# Mutating a minibinder against a plasmid stabilization protein

The target, a plasmid stabilization system protein from Salinisphaera sp.: MQAAKLKPYPWKRLWRTFAAGTVVQIEFLRAARAEAREQAAYYQEIEAGLDECFIDELDRILALLSAYPAIGQRIAEDVRRLDLTGFPHAVVYRLEQGRLLILAISHHRRRPGYWRGRLSN

The starting design, a 70-residue minibinder: NELKEAQKKIIKTFKNILTIKKQIFKAIEKIEEGPSEKDEKDLEYLIEVLEKLLEEFFKLVKEYERLENQ

In silico complex, binder last:
Amino acid sequence: MQAAKLKPYPWKRLWRTFAAGTVVQIEFLRAARAEAREQAAYYQEIEAGLDECFIDELDRILALLSAYPAIGQRIAEDVRRLDLTGFPHAVVYRLEQGRLLILAISHHRRRPGYWRGRLSN
Amino acid sequence: NELKEAQKKIIKTFKNILTIKKQIFKAIEKIEEGPSEKDEKDLEYLIEVLEKLLEEFFKLVKEYERLENQ
């Protein structure tokens, strides 16, 4: 049988590099957690299952950010933003040593920078 | 703008990587049940797709970093 030669599997090295970035811990400010809950509740009232779609997209964005926190757009010193796809919200976060602090799950209609008071002190 | 388009591409490629990873694990389970030449070729194809997606992902991340620093 002339089988295609089995290629070496360099994907394990690439995957190890890709997966190594998932070590950053995610923590939510209380206000950001409340925003996520309120937005999911709103979607639940609008349409059954829409809250699950919102949560799933949020979870994927958070997983991506835990691996590659620098891909969000810088919007202030040490603060970055990454928009969800399919929903009018963004994850606003602060990159700190050893963790990724979620400052807001910001709806696009909120006043820009309303979360700045969460950085007090 | 260019930064937002780059972010969208990174997110899309990341989602595709997660999907292909799930397909690879399922294909490995099928081979463990009773390997065949077809099942091994299917797995080989999925691994090649994953390699290309990982290469594209890292390329997109580097391009994002370049755009942010210009």
């Amino acid at each position: 049988m002339q089988a295609a030669k089995l290629k070496p599997y360099p994907w394990k090295r690439l995957w190890r590099t890709f997966a190594a970035g998932t070590v950053v811990q995610i923590e939510f400010l209380r206000a950001a957690r409340a925003e996520a809950r309120e937005q999911a509740a709103y979607y639940q009232e609008i349409e059954a299952g829409l809250d699950e779609c919102f949560i799933d997209e949020l979870d994927r964005i958070l997983a991506l950010l835990s691996a590659y926190p620098a891909i969000g757009q810088r919007i202030a010193e040490d603060v970055r933003r990454l928009d969800l796809t399919g929903f009018p919200h963004a994850v606003v976060y602060r990159l700190e040593q050893g963790r990724l602090l979620i400052l807001a799950i910001s709806h696009h209609r909120r006043r820009p920078g309303y979360w700045r008071g969460r950085l007090s002190n | 703008n260019e930064l937002k388009e780059a972010q969208k591409k990174i997110i899309k490629t990341f989602k595709n990587i997660l999907t292909i990873k799930k397909q690879i694990f399922k294909a490995i389970e099928k081979i463990e049940e009773g390997p065949s030449e077809k099942d091994e070729k299917d797995l080989e194809y999925l691994i090649e797709v994953l390699e290309k997606l990982l290469e594209e992902f890292f390329k997109l991340v580097k391009e994002y970093e370049r755009l942010e620093n210009q």

The site on the target is largely hydrophobic. Trp11, Leu14, Trp15 and Phe18 form one helical patch, and Leu64, Tyr68, Ile71 and Leu82 extend it, alongside the charged Glu57, Arg60 and Arg80. The binder lays two helices across this surface. All structures and changes in binding described here are computed predictions, not measurements.

## E51Q + E68D

In binder helix 2, Glu51 rests against target Trp11 and Glu68 forms a salt bridge with target Arg80. What follows from neutralizing the first and shortening the second?

Result: The pair is predicted to be neutral and is not kept. Gln51 meets target Leu14, while Asp68 pairs with target Arg74 as well as Arg80, so the shorter acid appears to serve equally well.

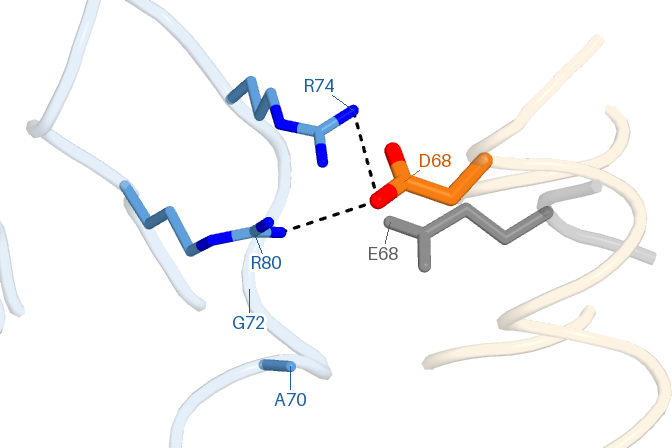
E68D, with the old side chain in gray, the new in orange, and target residues including Arg74 and Arg80 in blue. These views use one predicted model apiece and draw its polar contacts as dashes; the discussion ignores those that don't recur across predictions.

## I17Y + E44I

Ile17 in binder helix 1 contacts target Phe18, and Glu44 in helix 2 grazes target Lys5. How do tyrosine and isoleucine fare here?

Result: Affinity is expected to stay about the same, and neither mutation is retained. Tyr17 lies against target Trp15 instead, perhaps an even trade between aromatic partners. Ile44 makes no lasting target contact.

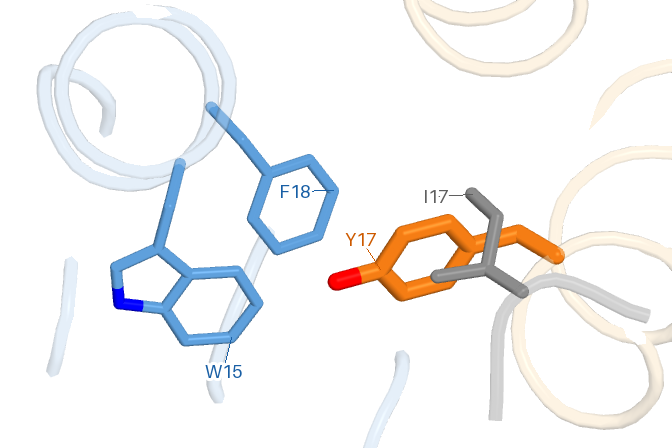
I17Y beside target Trp15 and Phe18.

## I28L

Ile28 in binder helix 1 has no regular partner on the target. Does its isomer leucine make a difference?

Result: The mutation is predicted to be neutral and is set aside. Leu28 finds no regular partner either, which probably explains why.

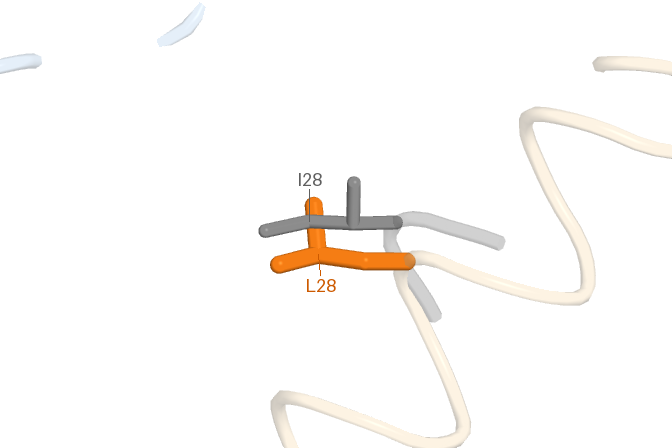
I28L, with no target residue near enough to draw.

## E55Y

Glu55 in binder helix 2 does not consistently touch the target. What does an aromatic ring do in its place?

Result: Little change in affinity is expected, so glutamate stays. Despite its size, Tyr55 does not engage the target either.

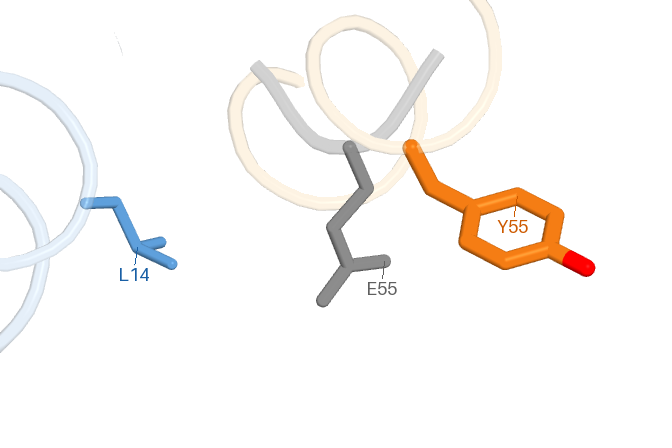
E55Y near target Leu14.

## E48I + L54T

In binder helix 2, Glu48 has no stable target contact, while Leu54 nestles among target Leu14, Trp15 and Phe18. What if the first becomes hydrophobic and the second small and polar?

Result: This mutant is expected to be a weaker binder and is dropped. Thr54 only brushes target Thr17 and Ala20, and the binder shifts. Lost hydrophobic packing is the likely cause, although neither mutation is tested alone.

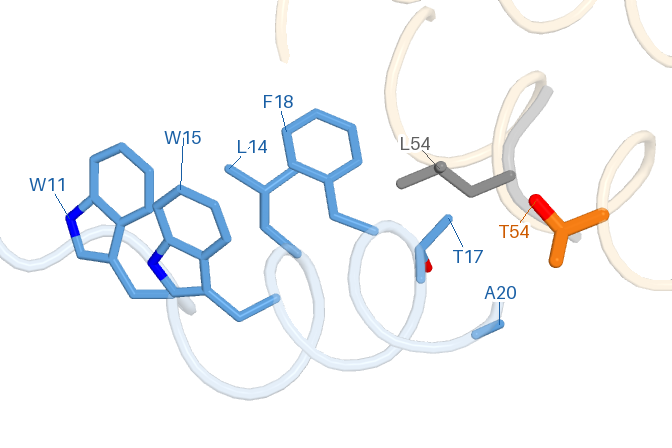
L54T with target Leu14, Trp15, Thr17, Phe18 and Ala20.

## E51A

Binder Glu51 leans on target Trp11. What happens when it is trimmed to alanine?

Result: Predicted affinity hardly moves, and the starting design stands. Ala51 just reaches target Leu14, while binder Ile24 and Ile28 pick up target Trp11, possibly compensating.

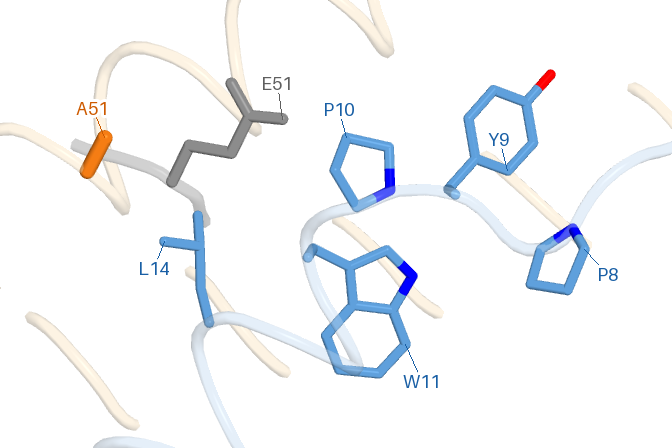
E51A near target Tyr9, Trp11 and Leu14.

## F58I

Phe58 in binder helix 2 sits against target Thr17 and Phe18. How does an aliphatic side chain compare?

Result: The swap is predicted to be neutral and is not adopted. The binder shifts, but Ile58 still touches target Phe18, suggesting that the ring is dispensable.

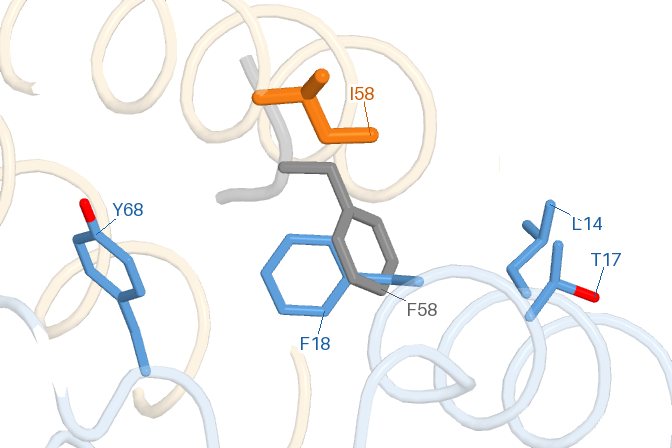
F58I with target Leu14, Thr17, Phe18 and Tyr68.

## F57E

The neighboring binder residue, Phe57, contacts target Phe18, Leu64 and Tyr68. What is the effect of glutamate here?

Result: It is expected to reduce affinity greatly and is rejected. The mutant cannot be placed reliably on the target, so its contacts are unknown. Trading a large ring for a charge in hydrophobic surroundings is probably costly.

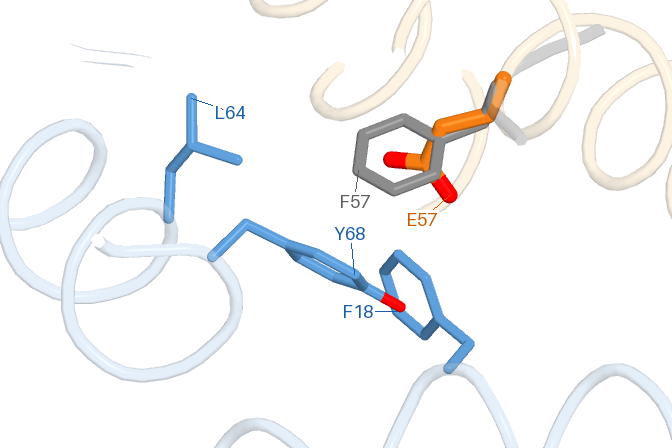
F57E laid onto the earlier design's pose, with target Phe18, Leu64 and Tyr68.

## E48K + F58E

Binder Glu48 lacks a steady target partner, and binder Phe58 touches target Thr17 and Phe18. What comes of reversing one's charge and making the other acidic?

Result: Together the mutations are predicted to be neutral, and the starting design remains the best design so far. Neither new residue holds a target contact, which suggests that the packing of binder Phe58 contributes little.

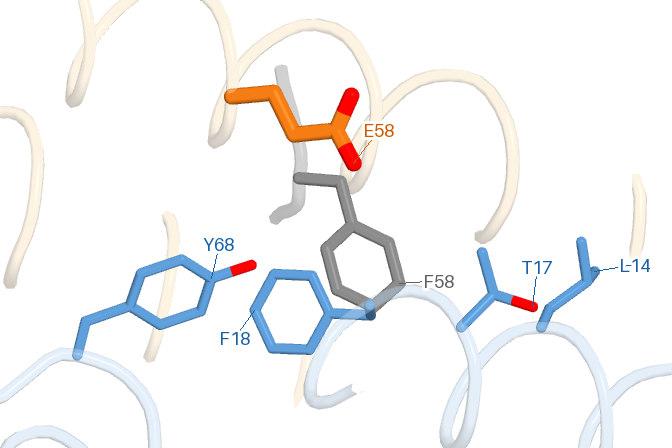
F58E with target Leu14, Thr17, Phe18 and Tyr68.

## K15Y

Lys15 in binder helix 1 forms a salt bridge with target Glu57, hydrogen-bonds to target Thr85 and lies against the positively charged target Arg60. How does tyrosine perform?

Result: K15Y is expected to enhance affinity greatly and is carried forward. Tyr15 hydrogen-bonds to target Glu57 and packs against target Glu57, Arg60 and Ile61. It likely relieves charge repulsion while offering a broad ring surface and keeping a polar link.

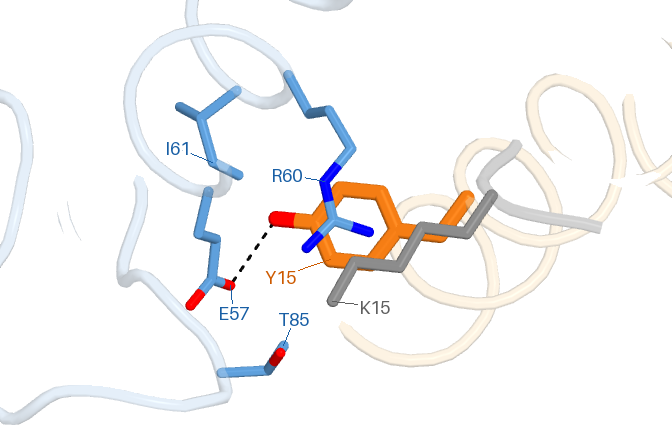
K15Y among target Glu57, Arg60, Ile61 and Thr85.

## V61Q

Val61 in binder helix 2 makes no sustained target contact. What does the longer, polar glutamine do in the K15Y design?

Result: The mutant is expected to be a stronger binder and becomes the best design so far. Gln61 packs against target Tyr68 and makes a backbone hydrogen bond with it. The binder also shifts, bringing its Ile10 onto that tyrosine, so the gain may reflect both longer reach and a new seating.

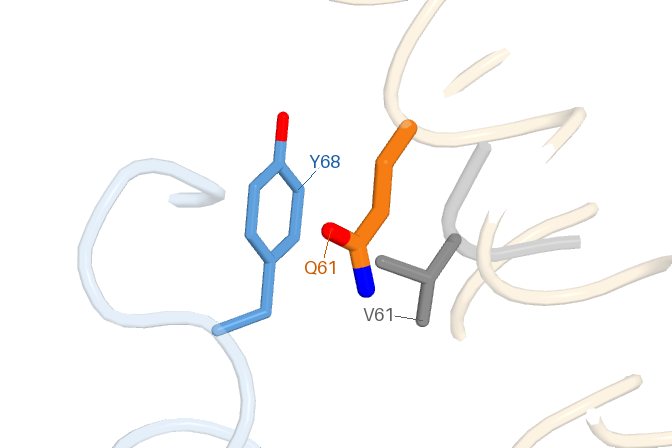
V61Q beside target Tyr68.

## E32D + F58D

Glu32 in binder helix 1 has no steady target contact, and binder Phe58 now only skims target Ala20 and Gly21. What if both become aspartate?

Result: The pair is predicted to be strongly deleterious and is discarded. Neither aspartate engages the target, and binder Gln61 and Glu65 lose their hydrogen bonds with target Tyr68. Since position 58 tolerates glutamate in an earlier mutant, aspartate's poor fit in helices may matter more than its charge, but neither mutation can be singled out.

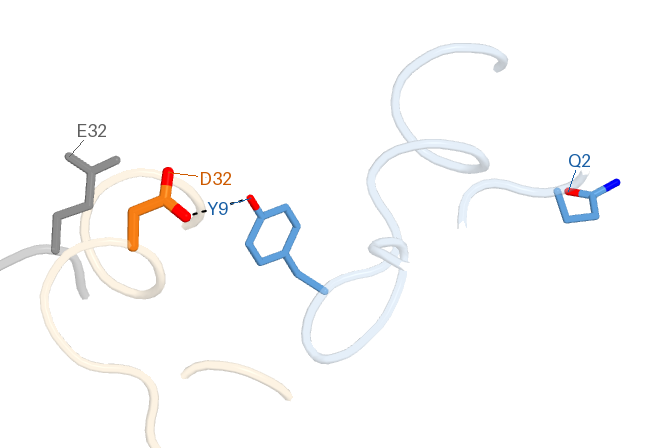
E32D with target Gln2 and Tyr9.

## Q61I

Binder Gln61 meets target Tyr68 through packing and a backbone hydrogen bond. How does hydrophobic isoleucine compare?

Result: Isoleucine is expected to reduce affinity, so glutamine stays. Ile61 still touches target Tyr68, but the hydrogen bond goes and the binder shifts, taking its Ile10 off that ring. Like valine, isoleucine branches near the backbone and may favor a poorer seating.

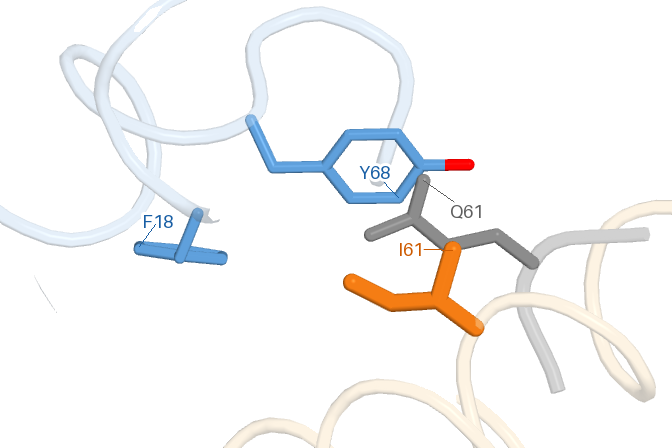
Q61I near target Phe18 and Tyr68.

## F57L

In the best design so far, binder Phe57 rests on target Leu64 and Ala67. What happens with leucine, also hydrophobic but smaller?

Result: A much weaker binder is expected, and phenylalanine is retained. Leu57 contacts target Phe18 instead, and hydrogen bonds to target Glu57 and Tyr68 disappear elsewhere. Taken with F57E, this suggests that the position needs the ring's size and shape as well as its hydrophobicity.

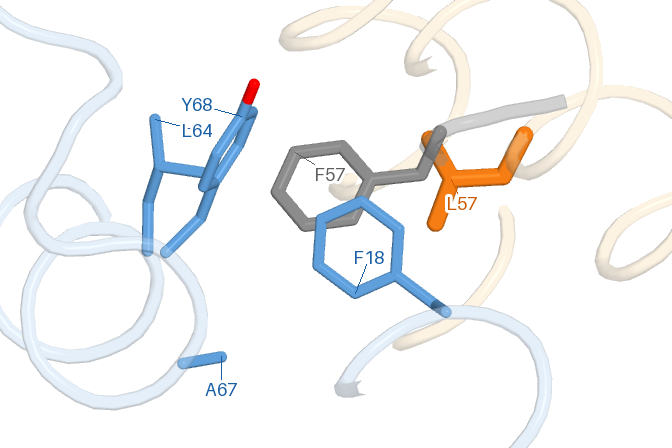
F57L with target Phe18, Leu64, Ala67 and Tyr68.

## I28L in the K15Y + V61Q design

Binder Ile28 now lightly touches target Leu6. What does leucine do in this setting?

Result: Again it is predicted to be neutral and is left out. Leu28 does settle against target Trp11 and Leu14, so the contacts do not explain the lack of gain.

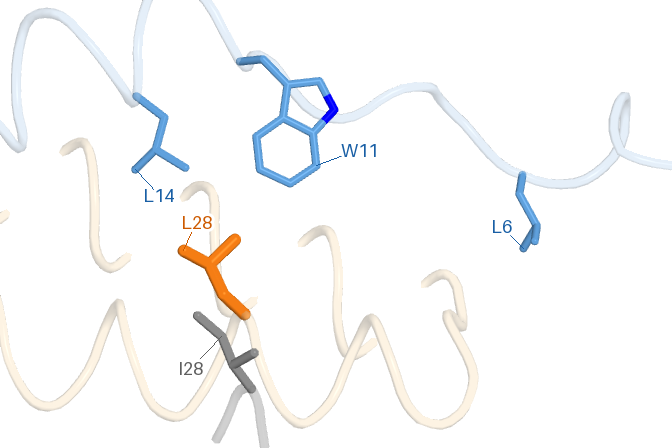
I28L with target Leu6, Trp11 and Leu14.

## I47K + Y64H

In binder helix 2, Ile47 grazes target Pro10, while Tyr64 lies against target Tyr68 and Ile71 and hydrogen-bonds to the latter's backbone. How do lysine and histidine fare?

Result: The combination is predicted to be beneficial, and both mutations are kept. Lys47 packs against target Tyr9 and Trp11, making a backbone hydrogen bond with the former. His64 keeps both packing partners and hydrogen-bonds to target Tyr68, while binder Gln61 loses its own bond there. Lysine's long chain may suit the aromatic rings, and histidine may offer a compact polar fit, but their contributions cannot be separated.

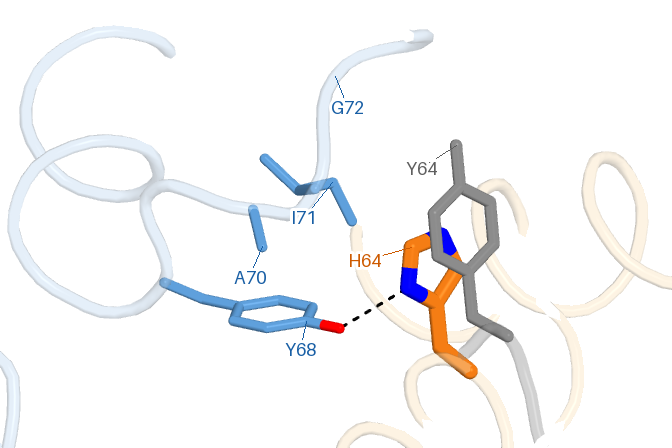
Y64H with target Tyr68, Ala70, Ile71 and Gly72.

## K15Y + I47K + V61Q + Y64H

The best design overall carries these four mutations: NELKEAQKKIIKTFYNILTIKKQIFKAIEKIEEGPSEKDEKDLEYLKEVLEKLLEEFFKLQKEHERLENQ

It is expected to be a far stronger binder than the starting design, and its interface is modelled with confidence.

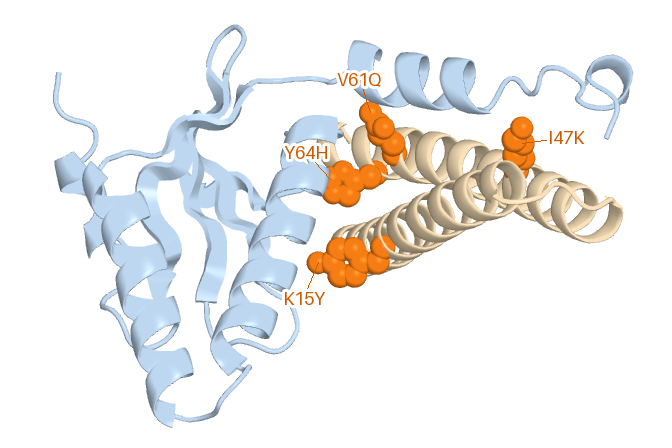
The whole final complex, with the target in pale blue, the binder in pale orange and the mutated side chains as orange spheres.

## What this target wants from a binder

The predictions favor a hydrophobic center, with binder Phe14, Leu54 and Phe57 covering target Leu14, Trp15, Phe18 and Leu64. Position 57 does best with its aromatic ring, and position 54 probably needs a sizable nonpolar side chain.

Around that center, they favor side chains that combine packing with polar groups. The clearest is binder Tyr15, against target Glu57 and Arg60, followed by binder Gln61 at target Tyr68. Binder Lys47 and His64, which reach target Tyr9 and Tyr68 respectively, are supported only as a pair.

On the binder, the predictions argue against lysine at 15, glutamate or leucine at 57, valine or isoleucine at 61, and aspartates at 32 and 58 together. The substitutions tried at 17, 28, 51, 55 and 68 leave predicted affinity about the same, even when they add contacts.